The starting design is a 118-residue nanobody directed at small nuclear ribonucleoprotein Sm D3 from leotiomyceta.

Target: MGKLTSTIGIPIKLLNEAQGHVVTLEITSGQVYRGKLLEAEDNMNVQLKDITVTARDGRVSHLDQVYIRGSHVRFFIVPDMLRILESLLKEPTVLRNRFRFEY

Starting design: QLQLVESGGGLVQAGGSLRLSCTASGSTLSMGWFRQGPGKEREFVASIVVIDGSTYYADSVKGRFTISRDNAKNTLYLQMNSLKSEDTAVYYCAAISVSPGGYYDVHWGKGTRVTVSS

Numbering is sequential along each chain and follows no antibody scheme. All structures and binding outcomes are computed, not measured.

Binder L29 and V49 rest on I77 in a target strand, while binder F34, F44 and I96 surround L82 in a target helix. The nanobody's long CDR3 loop reaches target F75 and the loop at N97–R100. Each candidate is compared with its parent, the best design so far, and its substitutions are carried forward only if it ranks higher.

## Candidate 1

The substitution is Y to L at position 104. Binder Y104 lies against target F75, M81, F99 and F101 and hydrogen-bonds to the backbone of F76 and F99. This variant is predicted to bind far less tightly than the parent. It has no reliable pose, plausibly because leucine lacks both the ring and the hydroxyl that reaches F76.

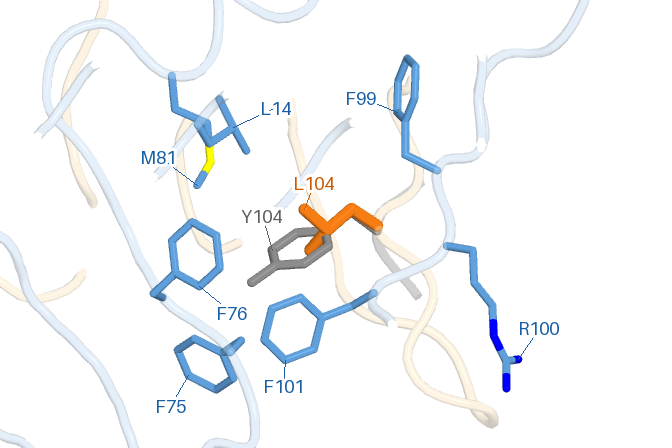
Y to L at position 104, with the old side chain gray, the new one orange and target residues, including F75, F76 and M81, blue. These views use one predicted model apiece and draw its polar contacts as dashes; the text follows the consensus of the predictions, so the two can differ.

## Candidate 2

V replaces Y at position 104, the same site beside target F75 and M81. The predictions make this a large loss for binding. The binder's placement is uncertain; valine is probably too short to span these residues.

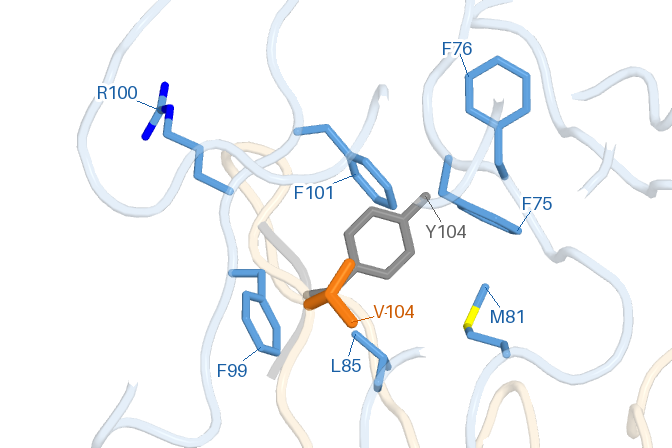
Y to V at position 104, near target F75, M81 and F99.

## Candidate 3

The substitutions are D to R at position 52, V to L at 98 and G to D at 102. Binder D52 forms a salt bridge with target R34, V98 meets target F75, and G102 grazes target R74, F99 and R100. Following these changes, the modelled complex shows impaired binding. Its contacts are unresolved. Repulsion between the new arginine and R34 may contribute, but no substitution is isolated.

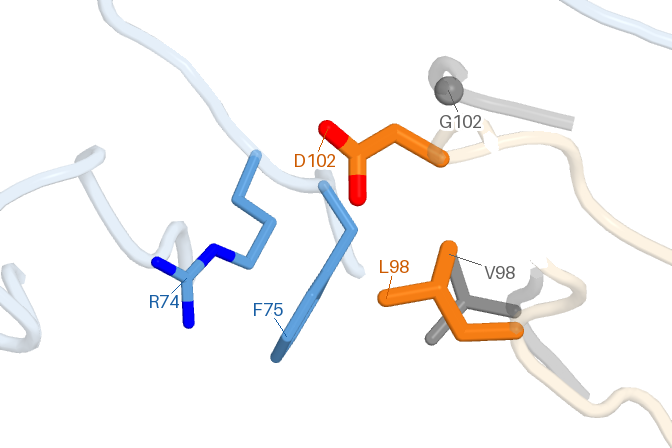
G to D at position 102 and V to L at 98, overlaid on the parent's pose, with target R74 and F75.

## Candidate 4

This candidate combines V to R at position 98, Y to D at 103 and Y to L at 104. Binder V98 and Y104 share target F75, while Y103 contacts target T7, R98 and R100. Computed against the parent, the outcome is strongly negative for binding. No dependable pose emerges; L104, already damaging alone, could be sufficient cause.

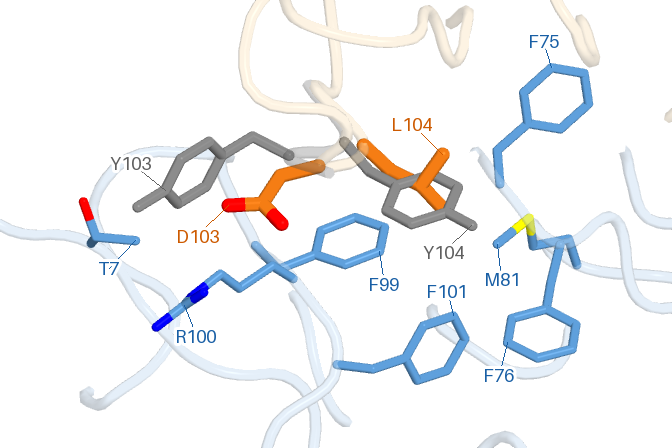
Y to L at position 104 and Y to D at 103, on the parent's pose, with target T7, F75 and R100.

## Candidate 5

The substitution is Y to W at position 104, where the hydroxyl bonds to the backbone of target F76. With tryptophan there, predicted affinity falls sharply. The pose is undetermined. Aromatic character seems insufficient, perhaps because the larger ring cannot reproduce tyrosine's fit and bonding geometry.

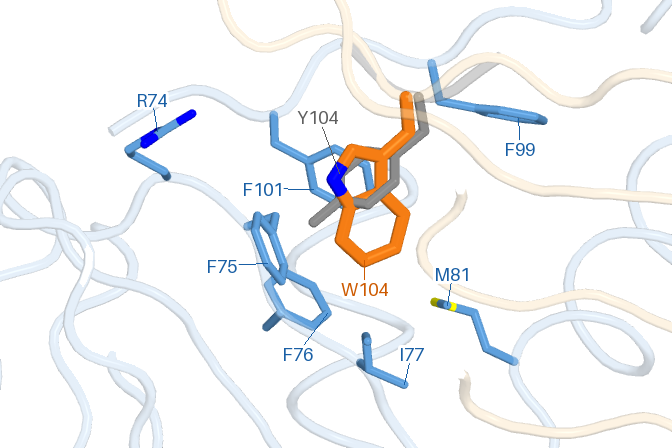
Y to W at position 104, near target F75, F76 and M81.

## Candidate 6

The substitutions are L to I at position 29, I to L at 96 and D to S at 105. Binder L29 touches target F75 and I77, I96 touches target M81 and L82, and D105 pairs with target R98. This variant is predicted to bind far more tightly and becomes the parent.

Binder I29 keeps the same partners, L96 adds target L85, and S105 gives up the salt bridge, only brushing target S6 and T7. The pose shifts: target E86 trades its hydrogen bond with binder F44 for a salt bridge with R42 and contact with W108, while binder Y103 leaves target R98 and R100. A closer fit along the helix may explain the gain, though no single substitution can be credited.

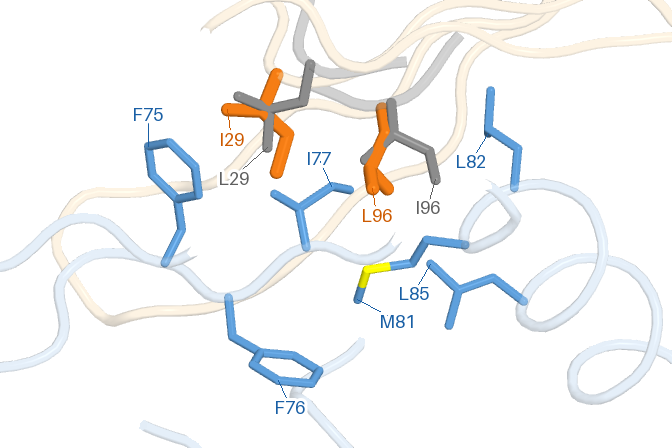
I to L at position 96 and L to I at 29, with target F75, I77, M81, L82 and L85.

## Candidate 7

Here the changes are I to R at position 29, D to S at 52 and Y to R at 103. Binder I29 covers target F75 and I77, D52 bonds to target T24 and R34, and Y103 skims the target's N-terminal segment. By prediction, this is a heavy loss for binding. The binder cannot be placed reliably; charge on a hydrophobic patch and a missing salt bridge are possible causes.

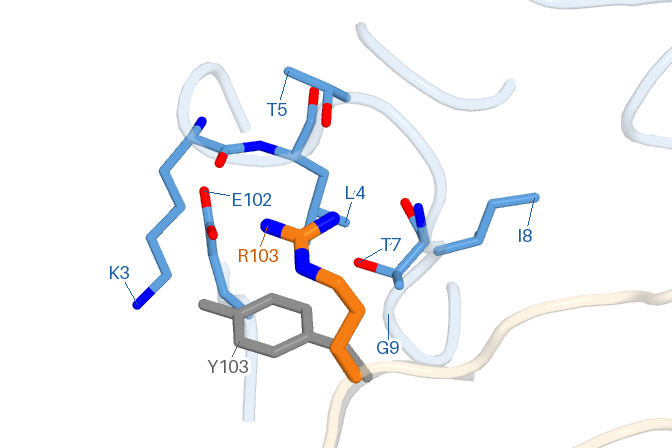
Y to R at position 103, on the parent's pose, with target K3, T7 and I8.

## Candidate 8

The substitutions are V to Y at position 98, G to M at 102 and Y to F at 104. Binder V98 meets target F75, and G102 grazes target G9 and I10. In this parent, Y104 contacts target I10, F75 and M81 and bonds to I8 and F76. After these changes, the complex shows severely impaired predicted binding.

Binder Y98 retains F75, but F104 keeps only M81, and I29 loses target I77. The absent hydroxyl may matter, as may the added bulk nearby.

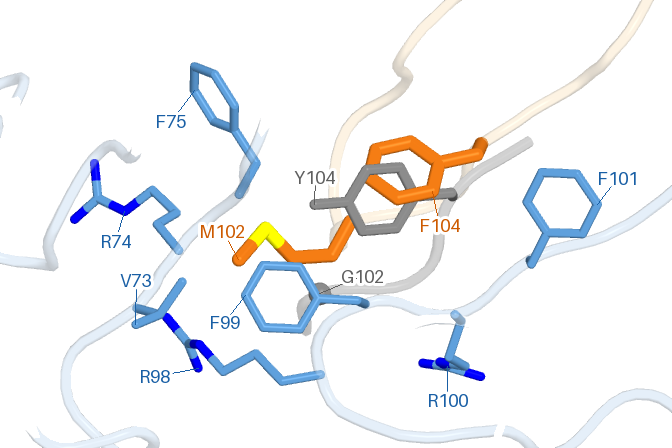
Y to F at position 104 and G to M at 102, with target V73, R74 and F75.

## Candidate 9

This candidate carries Y to F at position 56, V to G at 98 and Y to G at 104. Binder Y56 rests on target P79 and D80; the other two share target F75. The computed outcome is strongly negative for binding. The pose is unresolved, and the glycines probably remove packing and loosen CDR3.

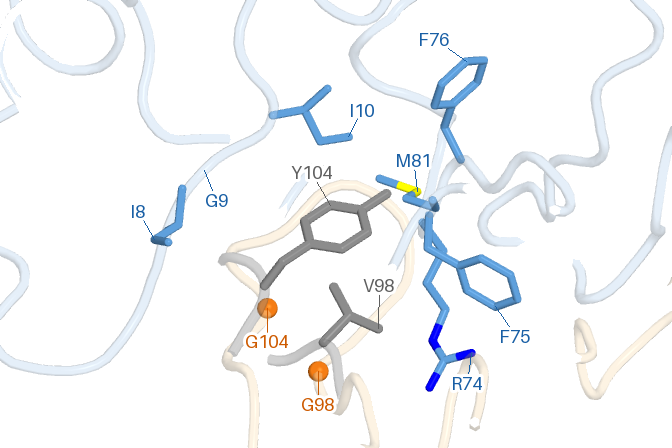
Y to G at position 104 and V to G at 98, on the parent's pose, with target I10, F75 and M81.

## Candidate 10

The substitutions are M to V at position 31, D to Y at 52 and A to Y at 94. Binder M31 and A94 lightly contact target L82, and D52 engages target T24 and R34. Should the binder carry all three, its affinity is expected to fall steeply. New contacts are uncertain, but the lost charge pair or crowding by Y94 could be responsible.

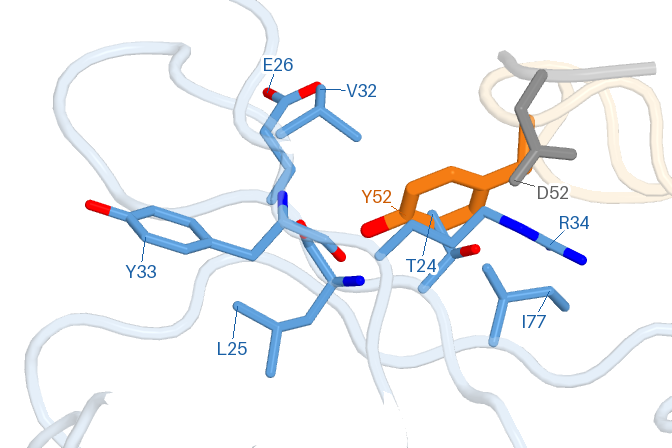
D to Y at position 52, on the parent's pose, with target T24 and R34.

## Candidate 11

The changes are Y to V at position 56, A to M at 95 and L to W at 96. Binder Y56 meets target P79 and D80, A95 grazes target L82, and L96 nestles against target M81, L82 and L85. The variant is modelled as binding far less tightly. It lacks a trustworthy pose, possibly because the larger side chains crowd the helix.

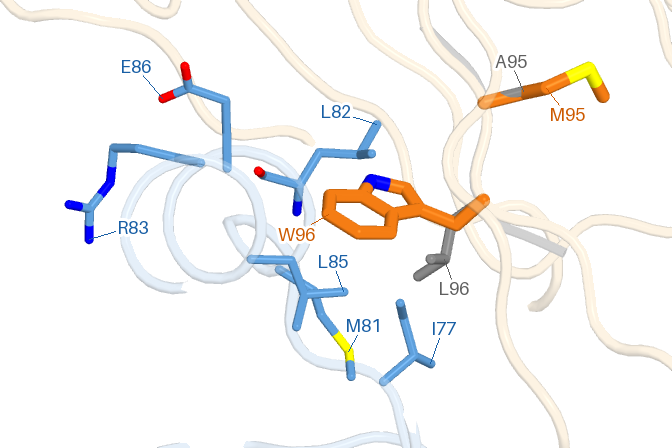
L to W at position 96 and A to M at 95, on the parent's pose, with target M81, L82 and L85.

## Candidate 12

This candidate combines G to P at position 32, S to G at 47 and Y to F at 103. Binder G32 brushes target L82, S47 bonds to the backbone of target P79, and Y103 skims the target's N-terminal segment. The set amounts to a large predicted loss. No contacts are resolved to explain it, though proline could distort the nanobody's strand.

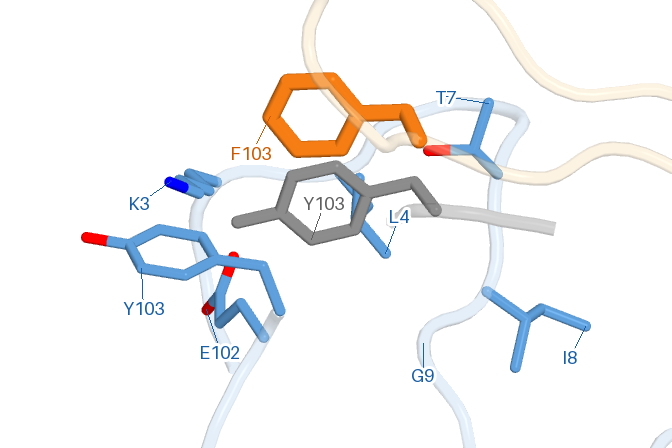
Y to F at binder position 103, on the parent's pose, with target K3, T7 and I8.

## Candidate 13

The substitutions are I to F at position 29, S to L at 30 and I to Y at 51. Binder I29 contacts target F75 and I77, S30 grazes target I77 and L82, and I51 meets target V32. Following these changes, modelled binding is greatly impaired. Placement is uncertain; three larger side chains may overfill this region.

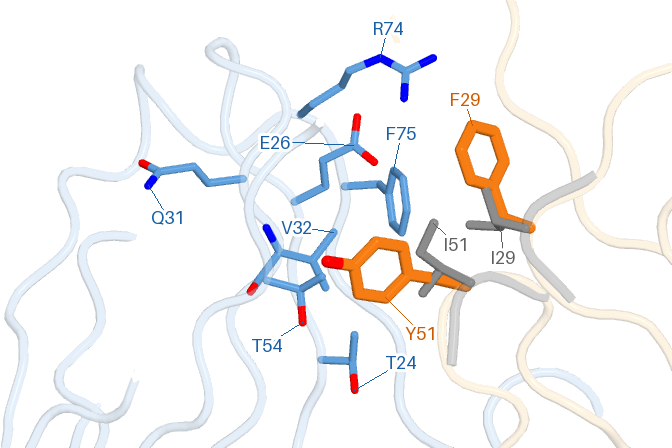
I to F at position 29 and I to Y at 51, on the parent's pose, with target T24, V32 and F75.

## Candidate 14

The substitution is S to L at position 47, whose hydroxyl bonds to the backbone of target P79. Computed against the parent, the result is strongly negative. There is no reliable pose. Leucine cannot make that bond and probably needs more room than the site offers.

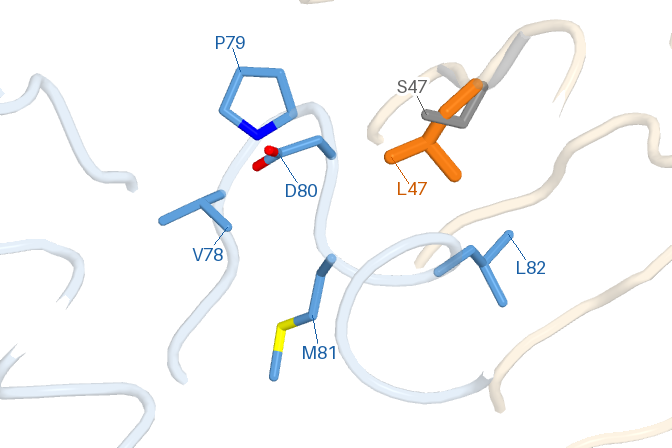
S to L at position 47, on the parent's pose, with target P79 and L82.

## Candidate 15

The changes are D to N at position 52, G to S at 101 and Y to L at 104. Binder D52 engages target T24 and R34, G101 has no consistent partner, and Y104 lies among target I10, F75 and M81. With these substitutions, predicted affinity drops sharply. The pose is undetermined; L104 is a likely contributor, given its earlier effect alone.

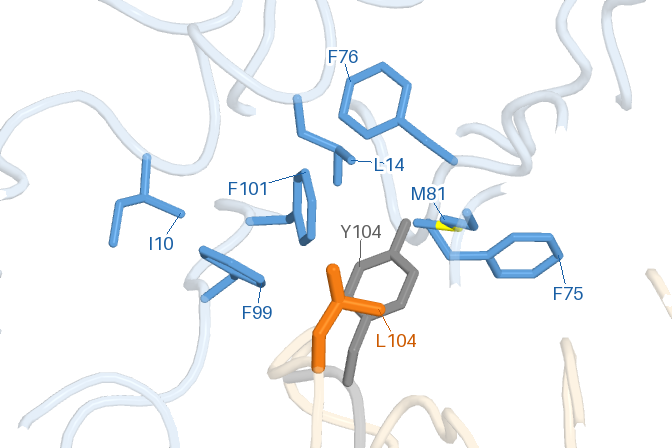
Y to L at position 104, near target I10, F75 and M81.

## Candidate 16

The substitution is V to L at position 49, which contacts target I77. This variant is predicted to bind more tightly and becomes the parent.

Binder L49 still meets I77, but the pose shifts. Binder I51 moves from target V32 to T24, Y103 regains target R100, and Y104 recovers its backbone bond with target F99, while I29 leaves target F75. The longer side chain may help by reseating the binder, since it gains no partner itself.

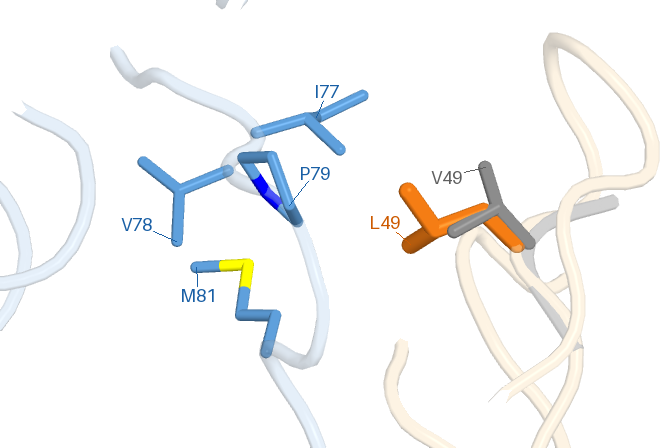
V to L at position 49, with the previous binder overlaid on the new pose, near target I77 and P79.

## Candidate 17

The new parent receives Y to W at position 104, where tyrosine contacts target F75, M81 and F99 and bonds to the backbone of F76 and F99. The prediction is a large loss for binding. Again no dependable pose emerges, suggesting that the reseated interface still depends on tyrosine's shape and hydroxyl.

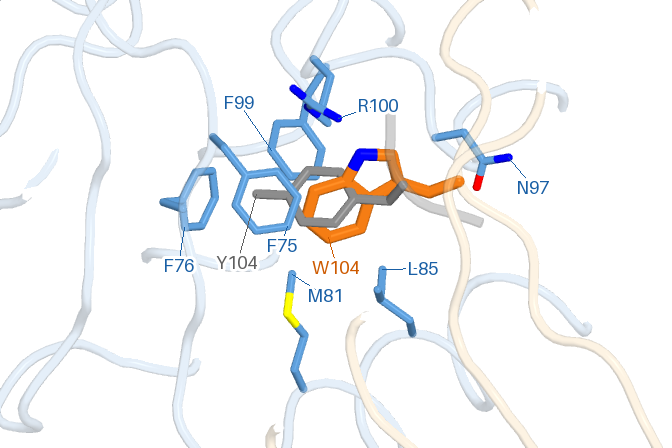
Y to W at position 104, near target F75, F76, M81 and F99.

## Final design and target preferences

The best design is candidate 16, which carries L to I at position 29, V to L at 49, I to L at 96 and D to S at 105. Its predicted binding is far better than that of the starting design, and its interface is modelled with moderate confidence.

Final design: QLQLVESGGGLVQAGGSLRLSCTASGSTISMGWFRQGPGKEREFVASILVIDGSTYYADSVKGRFTISRDNAKNTLYLQMNSLKSEDTAVYYCAALSVSPGGYYSVHWGKGTRVTVSS

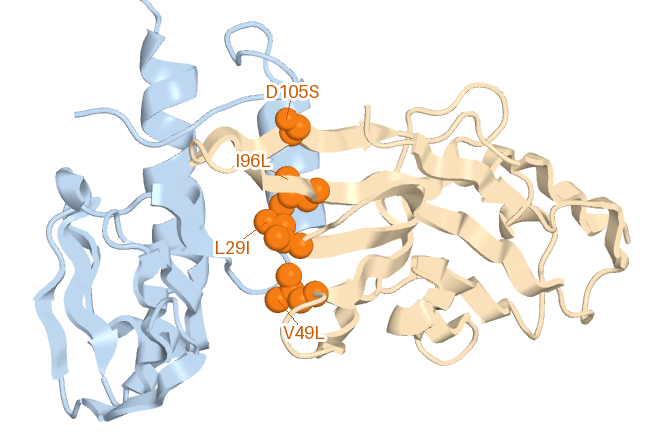
The final complex, with the target pale blue, the binder pale orange and side chains that differ from the start as orange spheres.

The predictions most clearly favor tyrosine at binder position 104, with its ring among target F75, M81 and F99 and its hydroxyl at the F76 backbone. Leucine, valine and tryptophan each fare badly there, as do combinations containing phenylalanine or glycine.

Elsewhere, they favor medium-sized aliphatic side chains on the target's hydrophobic surface: binder I29 and L49 on I77, V98 on F75, and L96 on M81 and L85. Of these, only L49 is tested alone. The best design also keeps a small residue at 47, an acid at 52 opposite target R34, and tyrosine at 56 over target P79 and D80.

The predictions argue against replacing Y104 or placing leucine at 47. Less certainly, because these changes come only in combinations, they also disfavor removing the acid at 52 and introducing charged or bulky aromatic residues at the aliphatic positions.